Interviewer: The target is an anti-sigma factor antagonist from a Verrucomicrobiota bacterium.

Target sequence: MQIIVKKKDPAIILSIHGHFNAGDAPEFERIFNQHLDAGERRFVLNMAELTLINSAGLCSILATAKKIKERDGNLVVCALQGEALKVFEISGFTALFSLYPTEAAALKQV

Starting nanobody, numbered sequentially: DVQLVESGGGLVQPGGSLRLSCAASESITSFPFMAWYRQGPGEQRELVAVIMNSGDTWYADSVKGRFTISRDNAKNMVYLLMSNLRPEDTAVYYCNRDPNAPWGQGTQVTVSS

In silico complex, binder last:
């Protein structure tokens, strides 16, 4: 898994590439905590290049979303597709997040 | 493979309470989360409640404040305490730990006057 971070004021965009498994959760959570601790509160999670995710990845994203909300922040998700979208749909986790088809749409709502 | 068996469903009047149980054949502490789902007549299965390994929980808006998910790690049990039940809560209820895992038979909850 690779995470690409970019700023699009007022938001931080995190793009996930590849497979999100249990071993990737610590790095994912660390990056979010660093930006939260630095005062960032508006986050876009871009899933366009996410190819696969399992239950550990889903749990890590949910835990992160709760942490952001506890600090009066917002996390939105965009560009979820392919096998990753199917995992979100089967798990019912699509109902836990604000989902947008594109990064541009997500940025308007974050 | 962990086997999950749902129980505790039944017929209940509006405003009533019911506790569902999910018995696991093995330890549940290794799963990142456990969840309850439901499927009403002619509907798609929907997520109702999640309990994470950390103990943190999540609830669907339609049940928030009325349902409580909990677990007993020593007994390998997950529970759904349902209060103030309404006819729209009528469904087959399922527990699961991994959406790609086989689904159990579920337990029927019927709320009718």
């Amino acid at each position: 898994m690779q995470i690409i971070v970019k700023k699009k004021d007022p938001a931080i965009i995190l793009s996930i590439h590849g497979h999100f498994n249990a071993g990737d959760a610590p790095e994912f959570e660390r990056i979010f905590n660093q930006h939260l601790d630095a005062g960032e509160r508006r986050f876009v999670l871009n899933m366009a290049e996410l190819t696969l995710i399992n239950s550990a990845g889903l749990c890590s994203i949910l835990a992160t979303a709760k942490k952001i909300k506890e600090r009066d922040g917002n996390l939105v998700v965009c560009a979820l597709q392919g096998e990753a979208l199917k995992v979100f749909e089967i798990s019912g986790f699509t109902a836990l997040f604000s989902l947008y088809p594109t990064e541009a749409a997500a940025l308007k709502q974050v | 493979d962990v086997q999950l068996v749902e129980s505790g469903g039944g017929l209940v009047q509006p405003g009533g309470s019911l506790r569902l149980s999910c018995a696991a054949s093995e330890s549940i502490t290794s799963f990142p989360f456990m969840a309850w789902y439901r499927q009403g007549p002619g509907e798609q299965r929907e997520l109702v409640a999640v309990i994470m390994n950390s103990g943190d929980t999540w609830y669907a808006d339609s049940v928030k404040g009325r349902f409580t998910i909990s677990r007993d790690n020593a007994k390998n049990m997950v529970y759904l305490l349902m209060s103030n039940l309404r006819p729209e809560d009528t469904a087959v209820y399922y527990c699961n730990r991994d959406p790609n895992a086989p689904w159990g038979q579920g337990t029927q909850v019927t709320v009718s006057s």

Designer: Every structure and binding effect here is computed, not measured.

Interviewer: The first step is D56→H in the binder's CDR2, where the aspartate rests against target K66. Is it an upgrade?

Designer: No, it's a predicted downgrade. Histidine still touches K66, but binder M52 and T57 lose their hold on that lysine, including T57's backbone hydrogen bond. That probably outweighs a new contact between binder V50 and target F93.

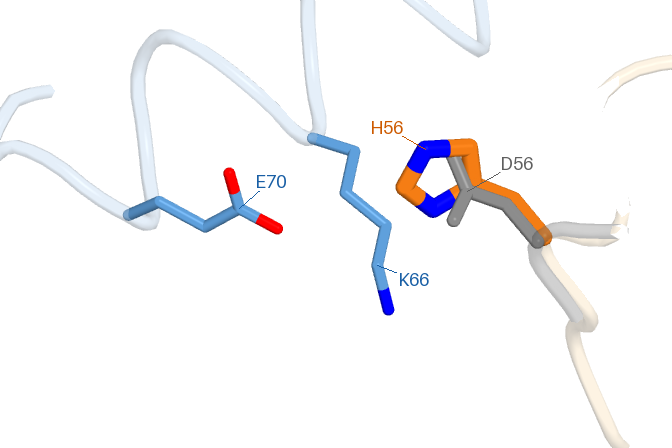
D56→H near target K66 and E70, with the old side chain gray, the new one orange and the target blue. In every panel, a dashed line is a polar contact in that particular model; the description keeps to bonds found in a majority of the models.

Interviewer: Consider M52→W/P99→L. M52 in CDR2 touches target C59, L62, A63 and K66; P99 in CDR3 touches target I90 and S91. Does this raise, lower or preserve binding?

Designer: It lowers predicted binding sharply. The nanobody docks differently, with W52 by target S55, C59 and S91, and L99 around L62 and K66. The larger side chains may not fit the original arrangement, though neither swap can be blamed alone.

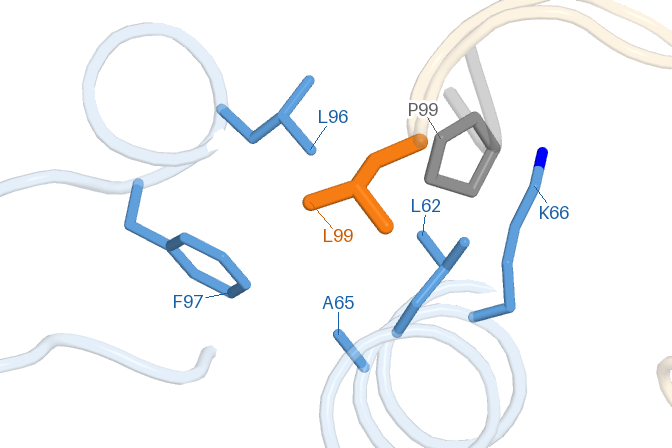
P99→L with target L62, A65, K66, L96 and F97, the old binder overlaid on the new pose.

Interviewer: Does M52→F alone, at that same spot on the target's helix, lose affinity?

Designer: Yes, a large loss is predicted, and no reliable pose emerges. A rigid ring may be unable to settle where flexible methionine does.

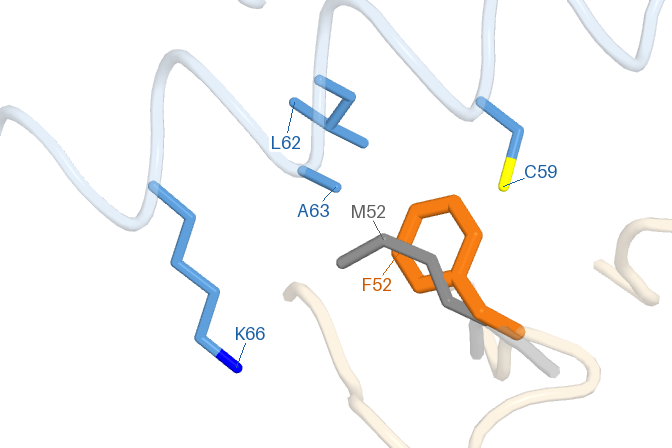
M52→F beside target C59, L62, A63 and K66.

Interviewer: Compare F33→P/M52→F with the working design, whose F33 in CDR1 meets target S55, C59 and F93. Which binds more tightly?

Designer: The working design, by a wide predicted margin. The variant has no dependable pose. M52→F does that by itself, so proline's effect is unclear.

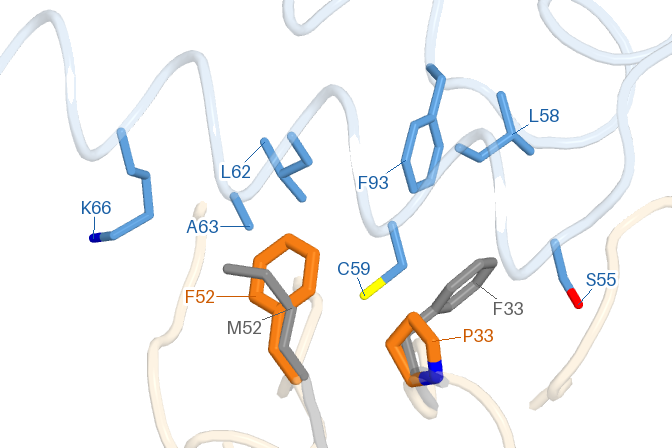
F33→P/M52→F overlaid on the earlier pose, near target S55, C59, L62 and F93.

Interviewer: P32 in CDR1 lies against target S55, A56 and C59. What would you expect P32→Y to do to binding?

Designer: Probably strengthen it, so this becomes the working design. Tyrosine touches the same three residues, while binder F33 gains target L58 and M52 lets go of K66. The broad ring may cover those small side chains more fully.

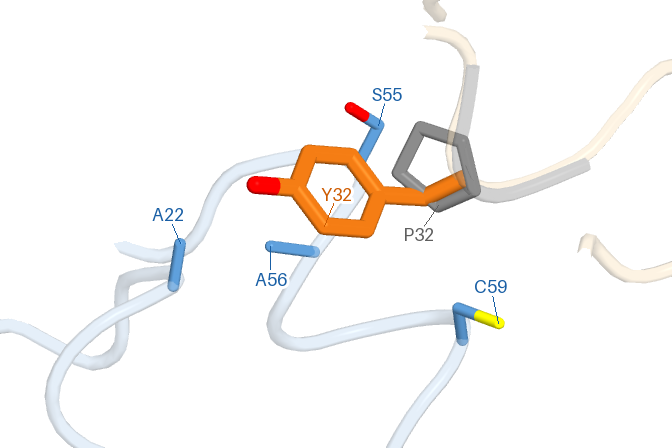
P32→Y with target A22, S55, A56 and C59.

Interviewer: Binder N53 in CDR2 only grazes target C59, and D98 in CDR3 grazes S55. Is N53→G/D98→T an upgrade?

Designer: No, it's a large predicted downgrade. G53 makes no lasting contact, T98 still only brushes S55, and binder P99 loses target L58 and I90. One or both original residues may support the loops' shape.

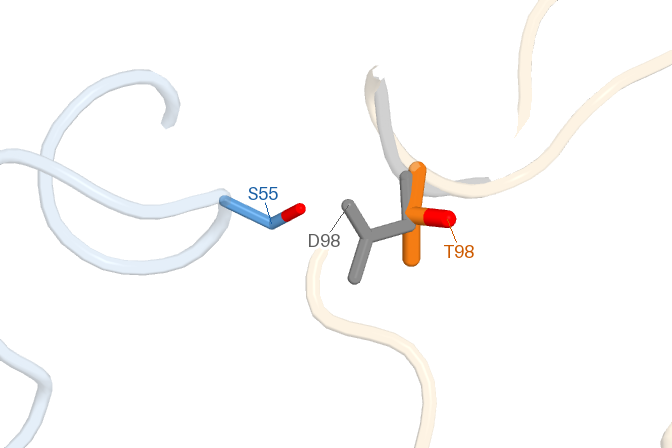
D98→T beside target S55.

Interviewer: Consider F33→Y/D56→S. Binder F33 now touches target S55, L58 and F93, and D56 touches K66. Which way does binding move?

Designer: Upward in the predictions, and both swaps carry forward. Y33 keeps S55 and F93, and S56 stays by K66. Binder D98 now hydrogen-bonds to S55, P99 also reaches that serine, and V50 meets F93. Closer engagement around S55 may explain the gain, but the swaps share the credit.

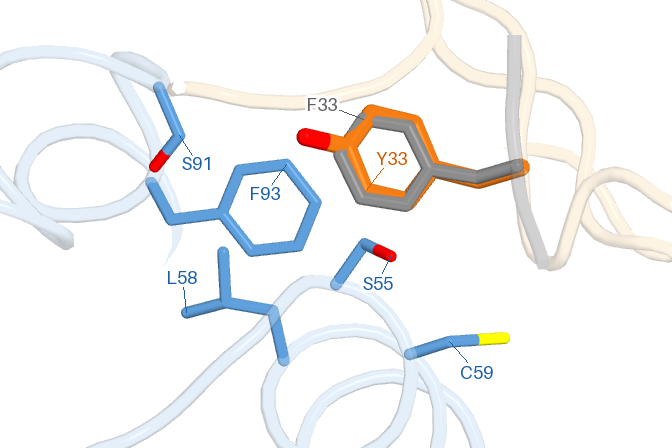
F33→Y among target S55, L58, C59, S91 and F93.

Interviewer: Y32→F removes the hydroxyl from the binder ring covering target S55, A56 and C59. Does it lose affinity?

Designer: Yes, predicted affinity falls steeply. The pose changes, putting F32 against target L85 and L99. A purely greasy ring may prefer that patch. Still, the contacts show no hydrogen bond from Y32, and proline occupies the original site without a hydroxyl, so the cause is uncertain.

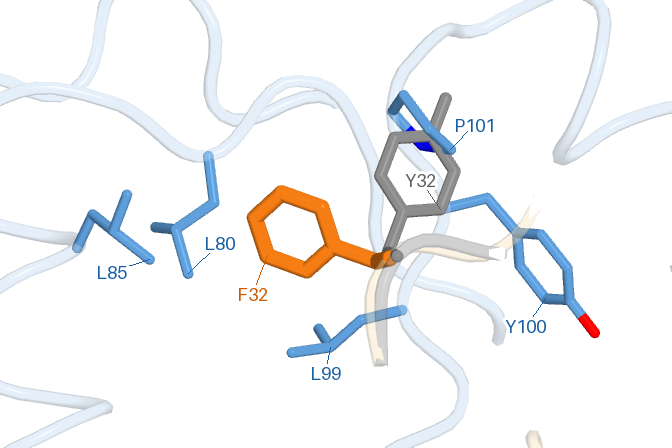
Y32→F with target L80, L85, L99, Y100 and P101, the old binder overlaid on the new pose.

Interviewer: Binder M52 currently touches target C59, L62 and A63. Which binds more tightly, M52→L or the working design?

Designer: The variant is predicted to, and it becomes the working design. Leucine has the same three partners, so contacts alone don't explain it. Perhaps a compact, less flexible side chain fits this nonpolar patch more economically.

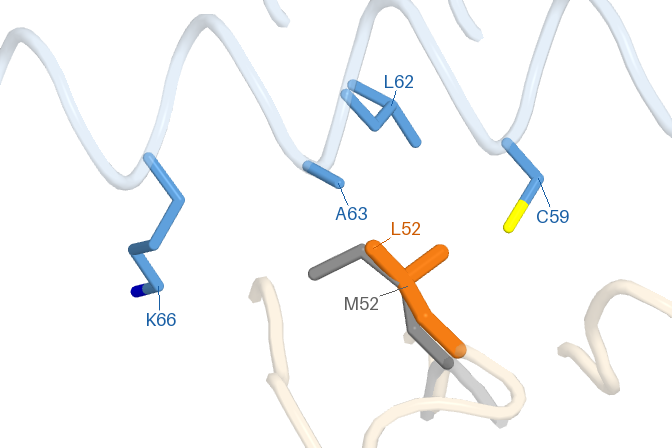
M52→L beside target C59, L62, A63 and K66.

Interviewer: What would you expect from Y32→L, replacing the binder's ring over target S55, A56 and C59?

Designer: Probably much weaker binding. The pose shifts and L32 finds no stable partner. Binder Y33 and D98 lose target S55, and P99 loses L58, suggesting that position 32 helps seat both CDR1 and CDR3.

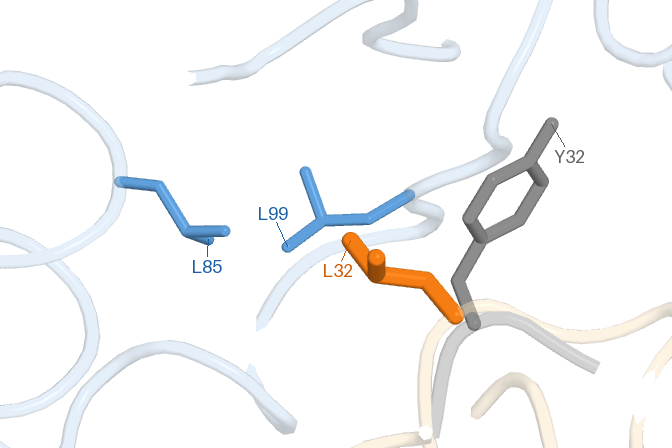
Y32→L with target L85 and L99, the old binder overlaid on the new pose.

Interviewer: Binder S56 now just brushes target K66. Is S56→R an upgrade?

Designer: No, it's a predicted downgrade, even though arginine lies against K66 and forms a salt bridge with target E70. The contacts don't account for that. An exposed salt bridge often earns little, and positive charge beside target K66 and K67 may be costly.

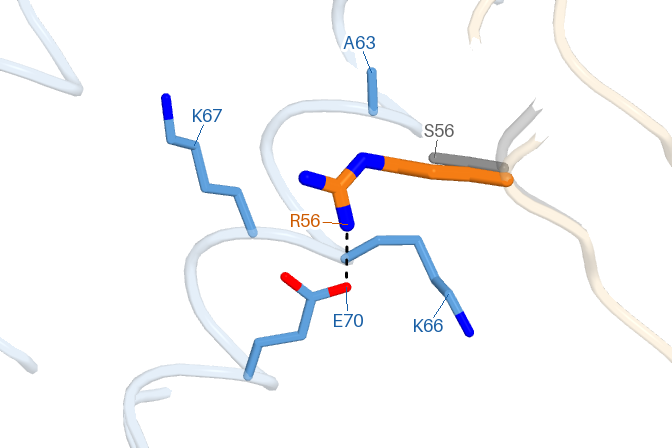
S56→R near target A63, K66, K67 and E70.

Interviewer: Consider L52→F, where the binder's leucine meets target C59, L62 and A63. Does it raise, lower or preserve binding?

Designer: It lowers predicted binding greatly. The ring keeps C59 and L62 but trades A63 for F93. Binder T57 loses its hydrogen bond to K66, W58 loses L62, and framework L47 loses L96. The extra bulk seems to displace its neighbors.

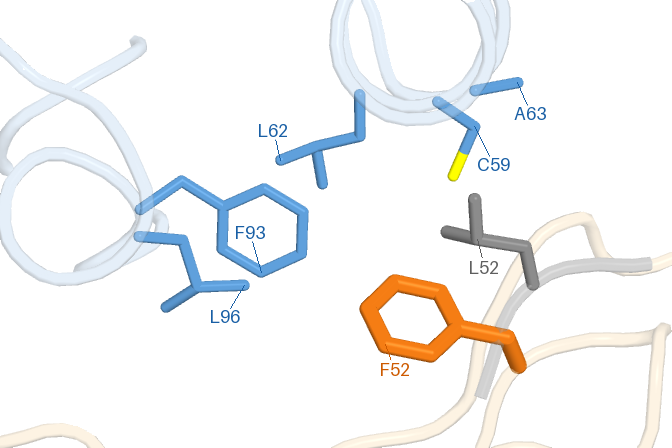
L52→F among target C59, L62, A63, F93 and L96.

Interviewer: With L52 in place, binder Y32 still covers target S55, A56 and C59. Does Y32→F lose affinity in this setting?

Designer: Yes, the predicted loss is again large. F32 ends up against target L85, T94, L99, Y100 and P101, so the preference for tyrosine appears to hold with either methionine or leucine at 52.

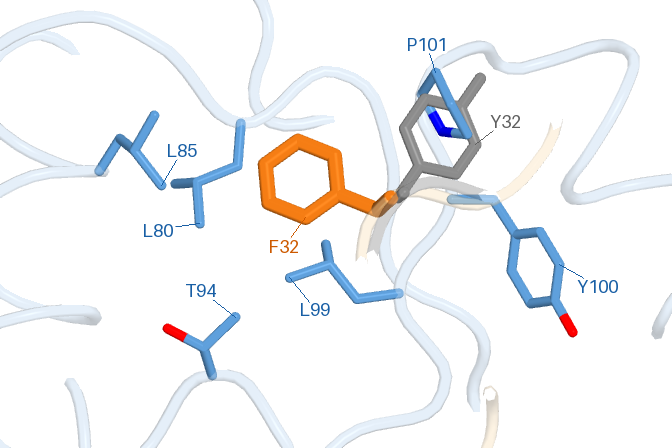
Y32→F with target L85, T94, L99, Y100 and P101, the old binder overlaid on the new pose.

Interviewer: Both CDR1 tyrosines touch target S55, with Y32 also on A56 and C59, and Y33 on F93. Which binds more tightly, Y32→G/Y33→G or the working design?

Designer: The working design, by far, in the predictions. The variant finds no trustworthy pose. Two glycines remove both rings and probably loosen the loop.

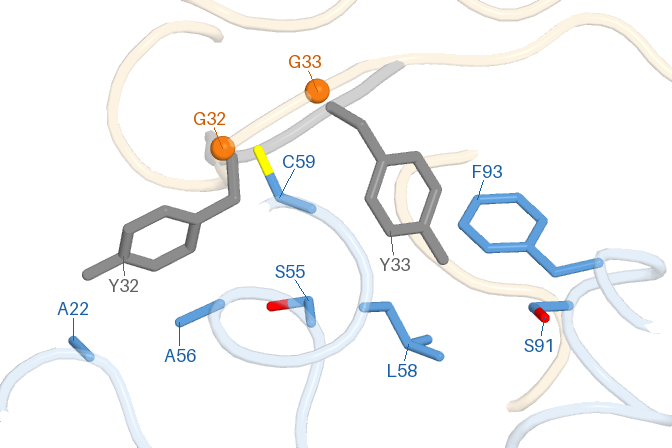
Y32→G/Y33→G overlaid on the earlier pose, near target S55, A56, C59 and F93.

Interviewer: W58 in CDR2 spans target L62, A65, K66 and L96. What would you expect W58→D to do?

Designer: Probably weaken binding severely; no convincing pose remains. Aspartate could in principle pair with the lysine, but it is likely too small and polar to cover the leucines.

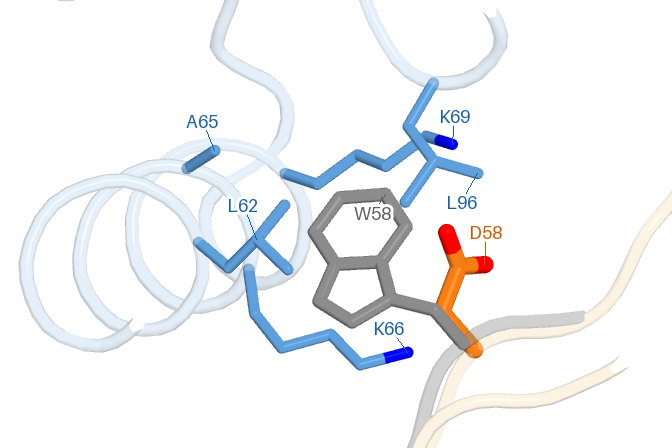
W58→D overlaid on the earlier pose, near target L62, A65, K66, K69 and L96.

Interviewer: Binder Y32 sits on target S55, A56 and C59, and P99 now on S55, L58, V87 and I90. Is Y32→W/P99→G an upgrade?

Designer: No, it's a large predicted downgrade, without a reliable pose. Tryptophan may crowd the helix, and glycine gives up proline's stiffness and nonpolar surface, but their effects can't be separated.

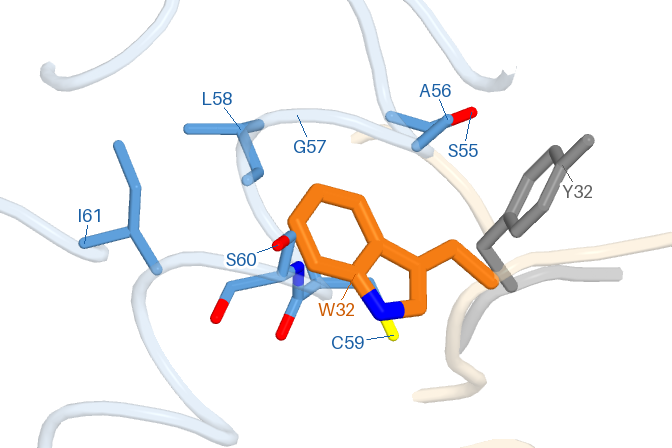
Y32→W overlaid on the earlier pose, along target S55 through I61.

Interviewer: Which design is best overall?

Designer: The one carrying P32→Y/F33→Y/M52→L/D56→S. It has a confidently modelled interface and is predicted to bind far better than the start.

Its sequence is: DVQLVESGGGLVQPGGSLRLSCAASESITSFYYMAWYRQGPGEQRELVAVILNSGSTWYADSVKGRFTISRDNAKNMVYLLMSNLRPEDTAVYYCNRDPNAPWGQGTQVTVSS

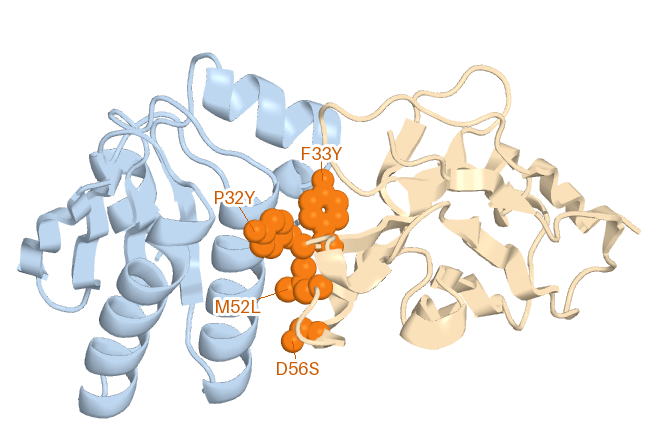
The final complex, target pale blue and binder pale orange, with side chains that differ from the start as orange spheres.

Interviewer: What does this target want from a binder?

Designer: The predictions favor close coverage of a mostly nonpolar, helical surface. That means tyrosine at binder 32 over target S55, A56 and C59, compact leucine at 52 against C59, L62 and A63, and tryptophan at 58 across L62, A65, K66 and L96. Binder Y33, L47 and V50 gather around target F93, while P99 covers L58, V87 and I90. Hydrogen bonds join binder D98 to S55, T57's backbone to K66, and framework Y37 to the backbone of S91. Small serine suits position 56, though it arrives only together with Y33.

The predictions disfavor aromatic bulk at 52, phenylalanine or leucine at 32, histidine or arginine at 56, aspartate at 58, and stripping both CDR1 rings.